# Reading a nanobody's interface with a Frankia acetyltransferase

The starting design was a nanobody (VHH) modelled against a GNAT-family acetyltransferase from Frankia, using all three CDRs and part of its framework.

Target sequence: MKIEELEADRTWLAFDPMRQLRPHLTSTGFIRLVNEVQRPEGYRLVASWDGELGRVVAALGFRQLTSLAEGRHIAIDDLTTLLAARGRGHATRLLAWAEREARRLNCENMHLTVGTHRHEAHRLALRAGYAISSFQLSRRL

Starting nanobody: QVQLVESGGGLVQAGGSLRLSCAASGFTVDDFNGYWYRQAPGKEREWVAAIAGQNGYTEYADSVKGRFTISRDNAKNTVYLQMNSLKPEDTAVYYCYVYLGEDYWGQGTQVTVSA

Modelled complex:
Amino acid sequence: MKIEELEADRTWLAFDPMRQLRPHLTSTGFIRLVNEVQRPEGYRLVASWDGELGRVVAALGFRQLTSLAEGRHIAIDDLTTLLAARGRGHATRLLAWAEREARRLNCENMHLTVGTHRHEAHRLALRAGYAISSFQLSRRL
Amino acid sequence: QVQLVESGGGLVQAGGSLRLSCAASGFTVDDFNGYWYRQAPGKEREWVAAIAGQNGYTEYADSVKGRFTISRDNAKNTVYLQMNSLKPEDTAVYYCYVYLGEDYWGQGTQVTVSA
């Protein structure tokens, strides 16, 4: 198992796990959005390789932010593991990598945004020591 | 329906070459990552090569770098594996694979490399 932060020319490696999380993505749409829009806005992408499957099976996407409420923090926007690779510690190791990076960046907080329907991810985050701290309220325009 | 059909396997002497083809239907090969795997007798299936859906970027297992080349022909909706400088340890059933929300595997094609 190997964790790699993906540079722009390697974004494509994360497509399969990201499509599981975001089913409407195409390879072109994913790569363009990440490389041309999100990375300039501070998005960083980390991948987990599975030694048995020989490919990237999990990904974590995050941004480093500073806000009045939270100070310096990272916001984890995306965390996903392919179904075939679940239960092998990929998500746990990605979260640990992100915590080490947050400490290196002198962040005060970490945030993980998880859709309300993703119950296994909720349980993983709570076991990892995350607490529910706010509600995100949405309005479609 | 999604279908992957491999071809091009066979018997070849060490140092020889083969080109495998994976004809795809039910999806467009330039929209998704394509993969080749292989399984030798008595061993677990192992990854060989990958090609990105968009830009055609490639990645290879260390054991095949410099000898194998993955490519695709979008007009034929087909992924290829060019295998050069073949060794007896390359003997395996070769599978193409794609992830489309579920795993899809081809039937496999046998490659046998004699000493």

Numbering runs sequentially along each chain, with no antibody scheme. All structures and binding effects here were computed, and none was measured.

The binder's CDR1 lay along the target's helical residues W12, F15, D16, R19 and S27. CDR2 gathered around target W12 and reached R10 and T28. CDR3 met target R19, Q20, L82 and R55, while the framework faced the target's E52 to R55 stretch.

## Around the target's R19 and W12

The first candidate was L100→S in CDR3, and according to the structural model it left binding about the same. The binder's leucine had hydrogen-bonded to target R19 through its backbone, whereas serine only grazed R19. That contact apparently mattered little, and the starting design stayed.

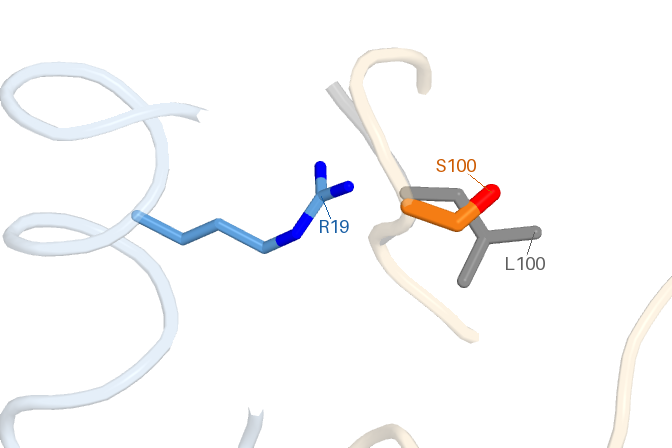
L100→S beside target R19, with the old side chain gray, the new one orange and target residues blue, as in all close-ups. Here and below, any dashes link polar atoms that lie close in one sampled model; the discussion ignores those that don't recur across predictions.

With Y57→A in CDR2, the binder was expected to bind more tightly. Tyrosine had rested against target D9 and W12. Alanine kept only the W12 contact, while binder W47 and E59 picked up target W49. Removing the ring may have let that side settle closer. This became the best design so far.

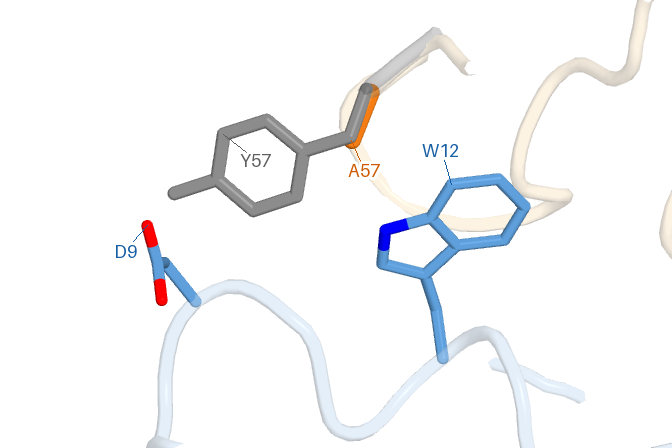
Y57→A with target D9 and W12.

Next came F32→D in CDR1, and predicted binding worsened. Phenylalanine had lain against target F15 and R19. Aspartate formed a salt bridge with R19, but the F15 contact went, as did binder L100's hydrogen bond to R19. An exposed charge pair probably could not repay the lost aromatic packing, so F32 stayed.

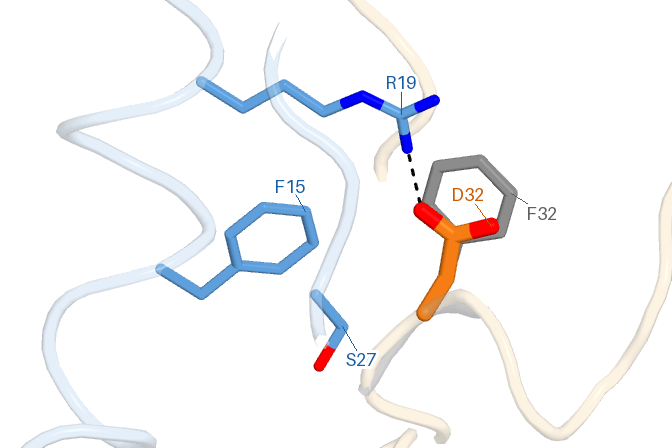
F32→D with target F15, R19 and S27.

With A52→P in CDR2, the binder may well have bound far less avidly, going by the prediction. Alanine had sat against target W12, and the proline version could not be placed reliably. Proline's ring might have crowded W12 or distorted the loop. The swap was dropped.

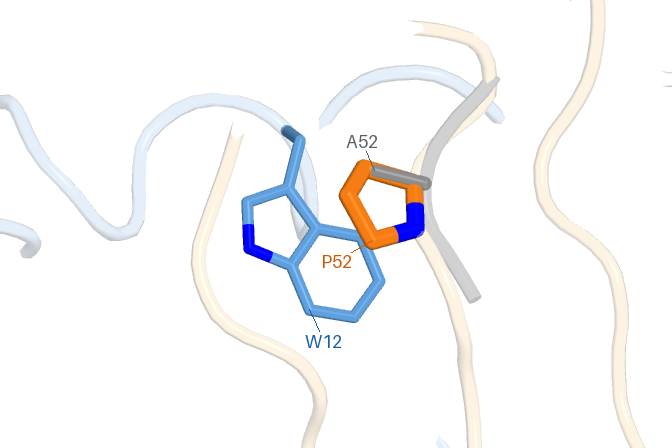
A52→P next to target W12.

With D31→W, N33→F and E59→Q together, the binder appeared in the model to bind far less tightly. Binder D31 and N33 had hydrogen-bonded to the backbone of target S27 and W12 respectively, and E59 had formed a salt bridge with target R10. No trustworthy complex emerged, so I couldn't assign the loss to one swap. None was kept.

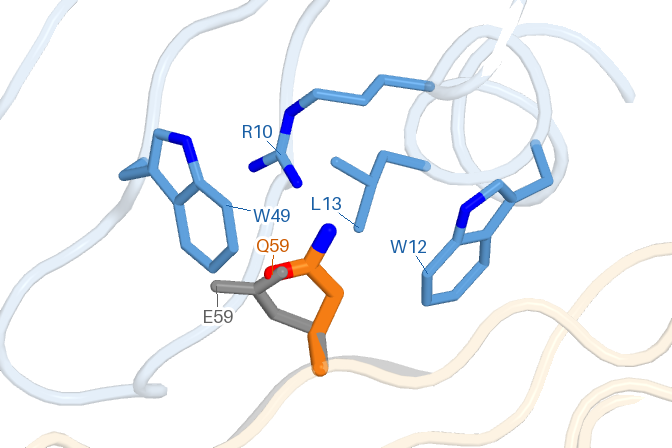
E59→Q in the variant laid onto the earlier design's pose, with target R10, W12, L13 and W49.

If I had to sum up the prediction for E59→Q alone in a word, it'd be worse. Glutamine still touched target W12 and W49, but the salt bridge to R10 became a neutral hydrogen bond. Binder Q54 gained contact with target S27, and binder W47 lost target W49. The negative charge seemed useful, and E59 stayed.

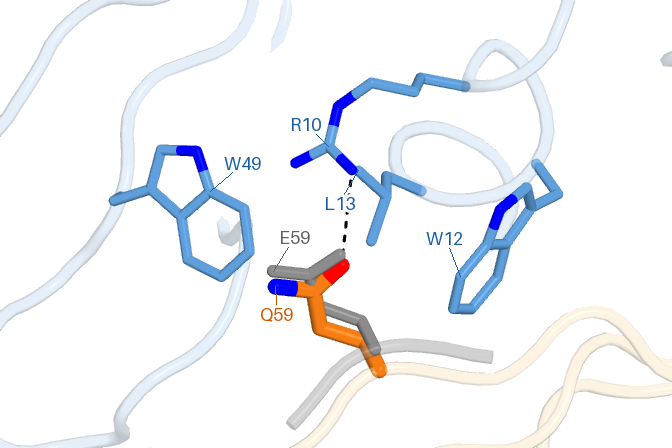
E59→Q with target R10, W12, L13 and W49.

According to the structural model, combining F32→V, I51→R and A57→I decreased binding sharply. The candidate shrank the side chain facing target F15 and R19, put a charge where isoleucine had skimmed target W12, and added bulk beside W12. Its placement was too uncertain to separate those effects, and it was discarded.

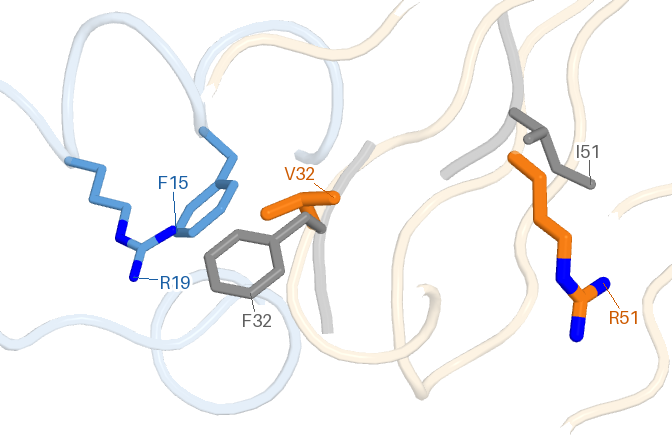
F32→V and I51→R with target F15 and R19.

With A52→G, the binder was expected to bind far more tightly. Alanine had pressed on target W12, while glycine hardly reached it, so added contact was not the explanation. Taken with the proline result, this suggested that the position needed room or backbone freedom beside the large indole ring. It became the best design so far.

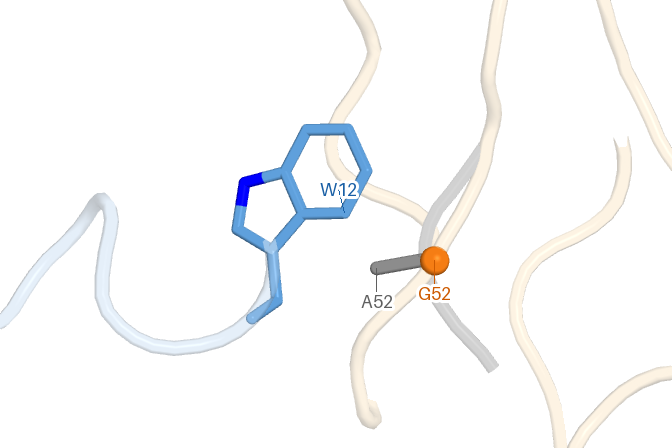
A52→G next to target W12.

## Along the target's S27 to I31 helix

The next candidate combined F32→Y, Q54→F and Y99→R, and predicted binding fell steeply. Binder Y32 kept target R19 but lost F15. Binder F54 spread over target T28, I31 and R32 and made a backbone hydrogen bond to S27. Binder R99 kept target D16, L82 and the hydrogen bond to Q20, but no longer lay against Q20. Binder D31 also lost target T26, and L100 its bond to R19. The losses may have outweighed the new contacts, though no swap was isolated. All were dropped.

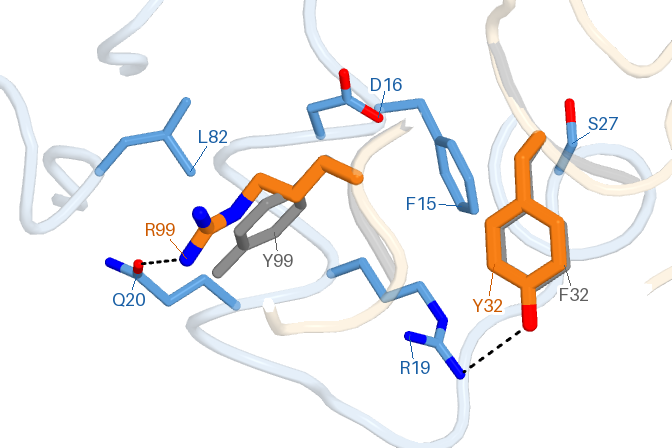
Y99→R and F32→Y with target F15, D16, R19, Q20, S27 and L82.

With Q54→H alone, the prediction was that the binder may well have bound just as before. Glutamine had only brushed target T28 and I31. Histidine nestled against S27, T28 and I31 and hydrogen-bonded to S27 and T28, while binder Y37 gained contact with target L53. The richer contacts didn't explain the flat result, and the best design so far was unchanged.

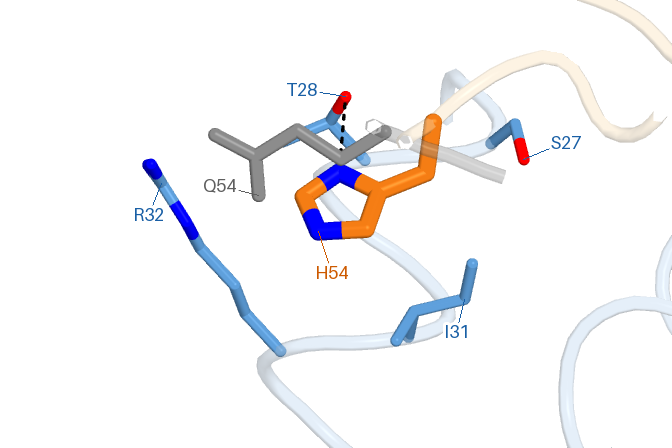
Q54→H with target S27, T28, I31 and R32.

With D30→E, G34→S and Q54→H together, the modelled binder appeared to bind more tightly. Histidine again hydrogen-bonded to target T28 and leaned on T28 and I31. Binder position 30 only skimmed target S27 either way, and position 34 had no steady target contact. Since histidine alone had been neutral, the CDR1 swaps probably contributed, perhaps by shaping the loop, but the contacts didn't show how. All were carried into the new best design so far.

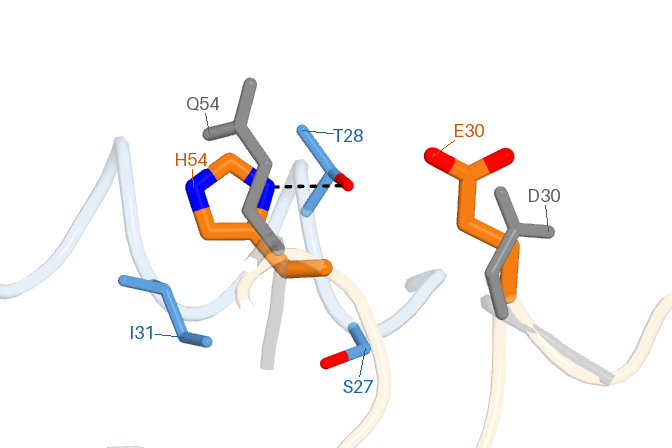
Q54→H and D30→E with target S27, T28 and I31.

Summing up F32→I, N33→E and G53→Y, I'd call the prediction much worse. This removed the binder's ring against target F15 and R19, replaced the amide that bonded to target W12's backbone with an acid, and put a ring where glycine had skirted target S27 and I31. Any of these could have hurt, and the model found no dependable arrangement. The candidate was set aside.

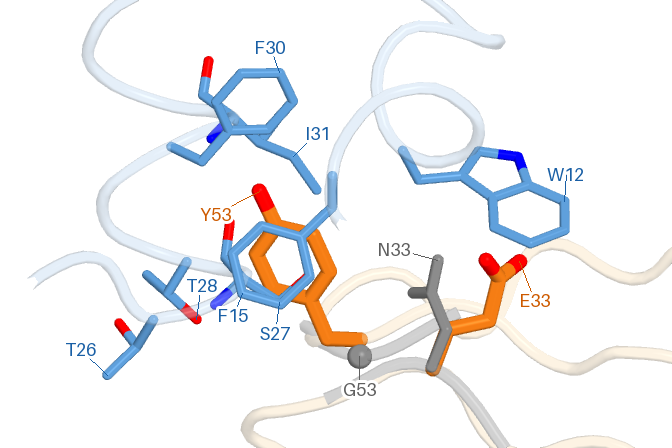
N33→E and G53→Y in the variant laid onto the earlier design's pose, with target W12, F15, T26, S27, T28, F30 and I31.

According to the structural model, D31→V greatly decreased binding. Aspartate had rested on target T26 and shared a backbone-to-backbone hydrogen bond with S27. Valine lost both, only brushing target F15 and S27, and contacts shifted as far away as binder W47 and E59. A branched, nonpolar side chain may have disturbed the loop shape that presented the backbone. D31 stayed.

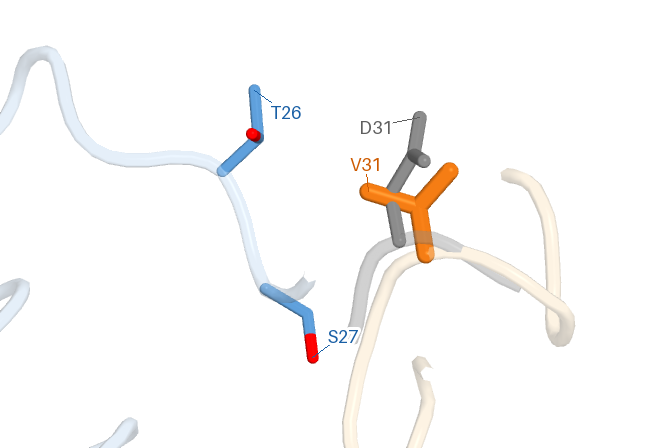
D31→V with target T26 and S27.

## The target's D16 and R55 patch, and the CDR2 flank

With Y97→W in CDR3, the binder was expected to bind less tightly. Tyrosine had both lain against target R55 and hydrogen-bonded to it. Tryptophan kept the packing but lost the bond, which suggested that the hydroxyl mattered more than a larger ring. Y97 was retained.

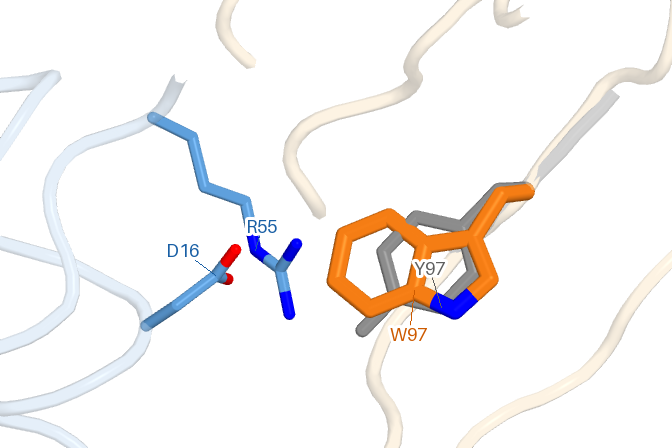
Y97→W with target D16 and R55.

Then came H54→Q, G56→S and A57→Y in CDR2, and computed binding worsened greatly. Glutamine kept the hydrogen bond to target T28 but lost histidine's snug fit on T28 and I31. Position 56 had no stable target contact either way. Tyrosine returned to target D9 and W12, and binder E59 lost target W49. That echoed the earlier preference for alanine at 57, though the swaps couldn't be separated here. None was kept.

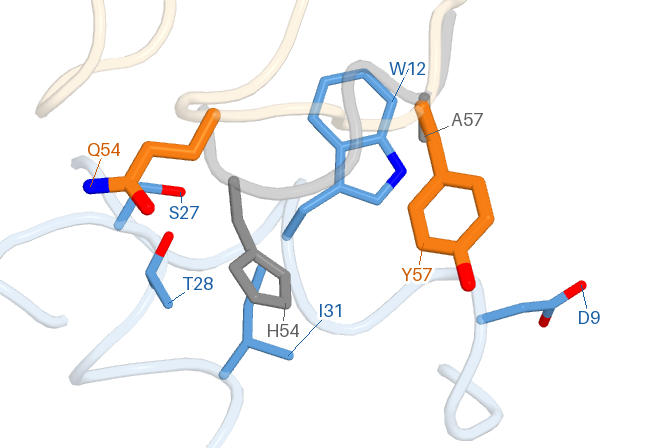
H54→Q and A57→Y with target D9, W12, S27, T28 and I31.

With Y35→L, G53→F and D103→L, the model suggested the binder may well have bound far less avidly. Leucine at 35 could not repeat tyrosine's hydrogen bond to target D16, phenylalanine added bulk near target S27 and I31, and position 103 lost an acid on the fringe of target R55 and A84. Without a credible complex, the cause remained open. These swaps were dropped too.

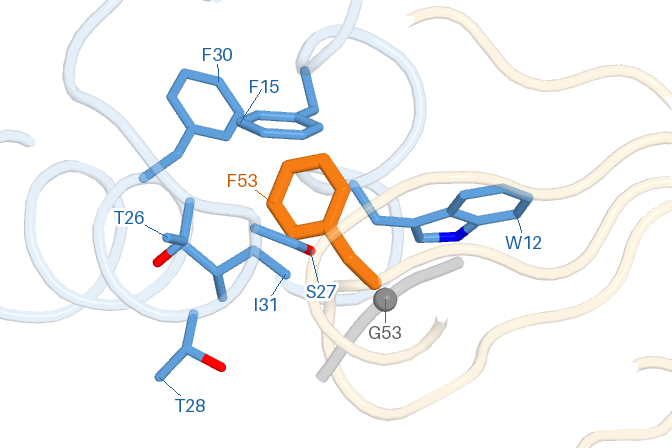
G53→F in the variant laid onto the earlier design's pose, with target W12, F15, T26, S27, T28, F30 and I31.

With Y35→R, the binder appeared in the prediction to bind far less tightly. Tyrosine had hydrogen-bonded to target D16 while lying against R55. Arginine made a salt bridge with D16, and binder D103 gained one with R55, but the new arginine also sat against the positively charged R55. That repulsion, or the missing ring, may have outweighed the gains. Y35 stayed.

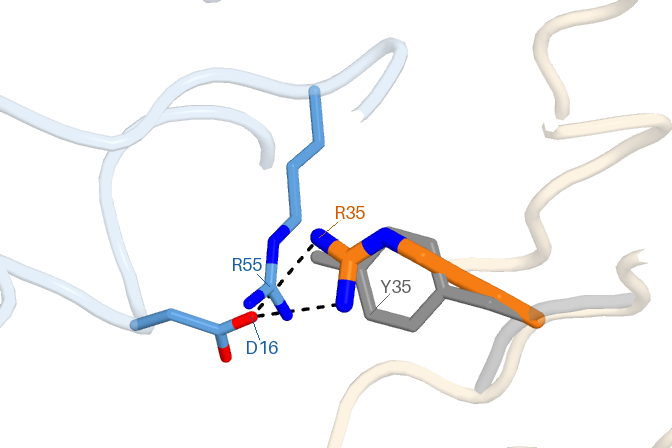
Y35→R with target D16 and R55.

My short summary of the prediction for Y35→Q would be much worse. Glutamine kept the hydrogen bond to target D16 but lost the R55 contact. Binder N33 shifted its packing from target W12 to F15, W47 gained target W49 and R55, and Y37 lost its bond to target L53's backbone. Both arginine and glutamine had engaged D16, so tyrosine's value probably lay in pairing that bond with a neutral ring against R55. It stayed again.

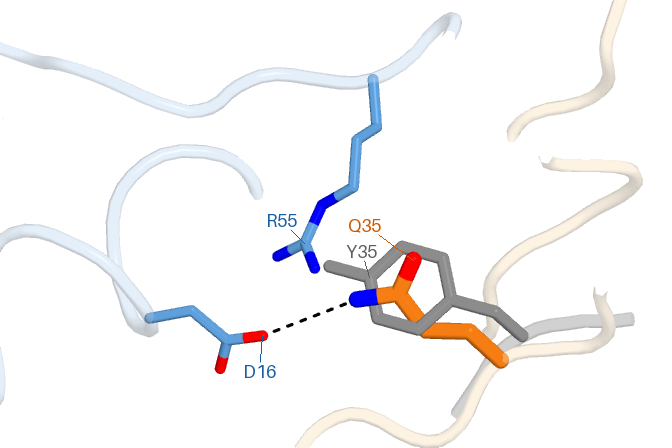
Y35→Q with target D16 and R55.

## What this target wants from a binder

The best design overall carried D30→E, G34→S, A52→G, Q54→H and Y57→A. It was predicted to bind far better than the start, with a confidently modelled interface.

Final nanobody: QVQLVESGGGLVQAGGSLRLSCAASGFTVEDFNSYWYRQAPGKEREWVAAIGGHNGATEYADSVKGRFTISRDNAKNTVYLQMNSLKPEDTAVYYCYVYLGEDYWGQGTQVTVSA

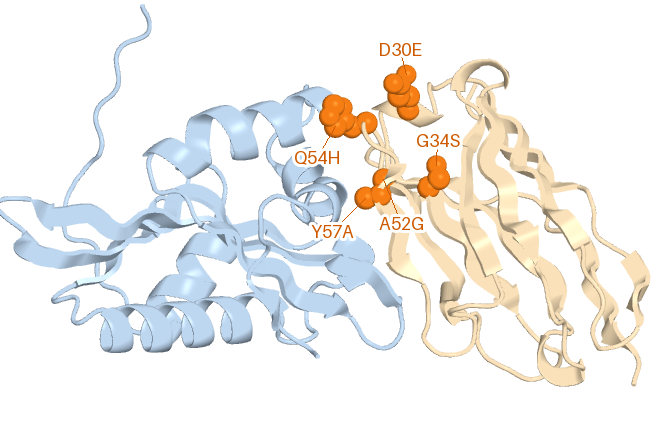
The final complex, with the target pale blue, the binder pale orange and side chains that differ from the start as orange spheres.

The predictions favored small binder residues beside target W12, with glycine at 52 and alanine at 57. They favored binder Y35 and Y97 at the target's D16 and R55 patch, where each supplied a ring and a hydrogen bond. They also favored phenylalanine at 32 against target F15 and R19, aspartate at 31 by target T26 and S27, and glutamate at 59 opposite target R10.

Binder N33, Y37 and Y99 held hydrogen bonds to target W12, L53 and Q20 in the final model, but were never varied alone. Binder H54 was favored only alongside E30 and S34, while position 100 tolerated serine.

The things to avoid, on these predictions, were proline at 52, valine at 31, tryptophan at 97, neutralizing E59, and trading the rings at 32 or 35 for salt bridges. Bulky residues at 53 were suspect, though only tested with other swaps. Extra contacts alone were a poor guide, since the largest predicted gain came from removing a methyl group.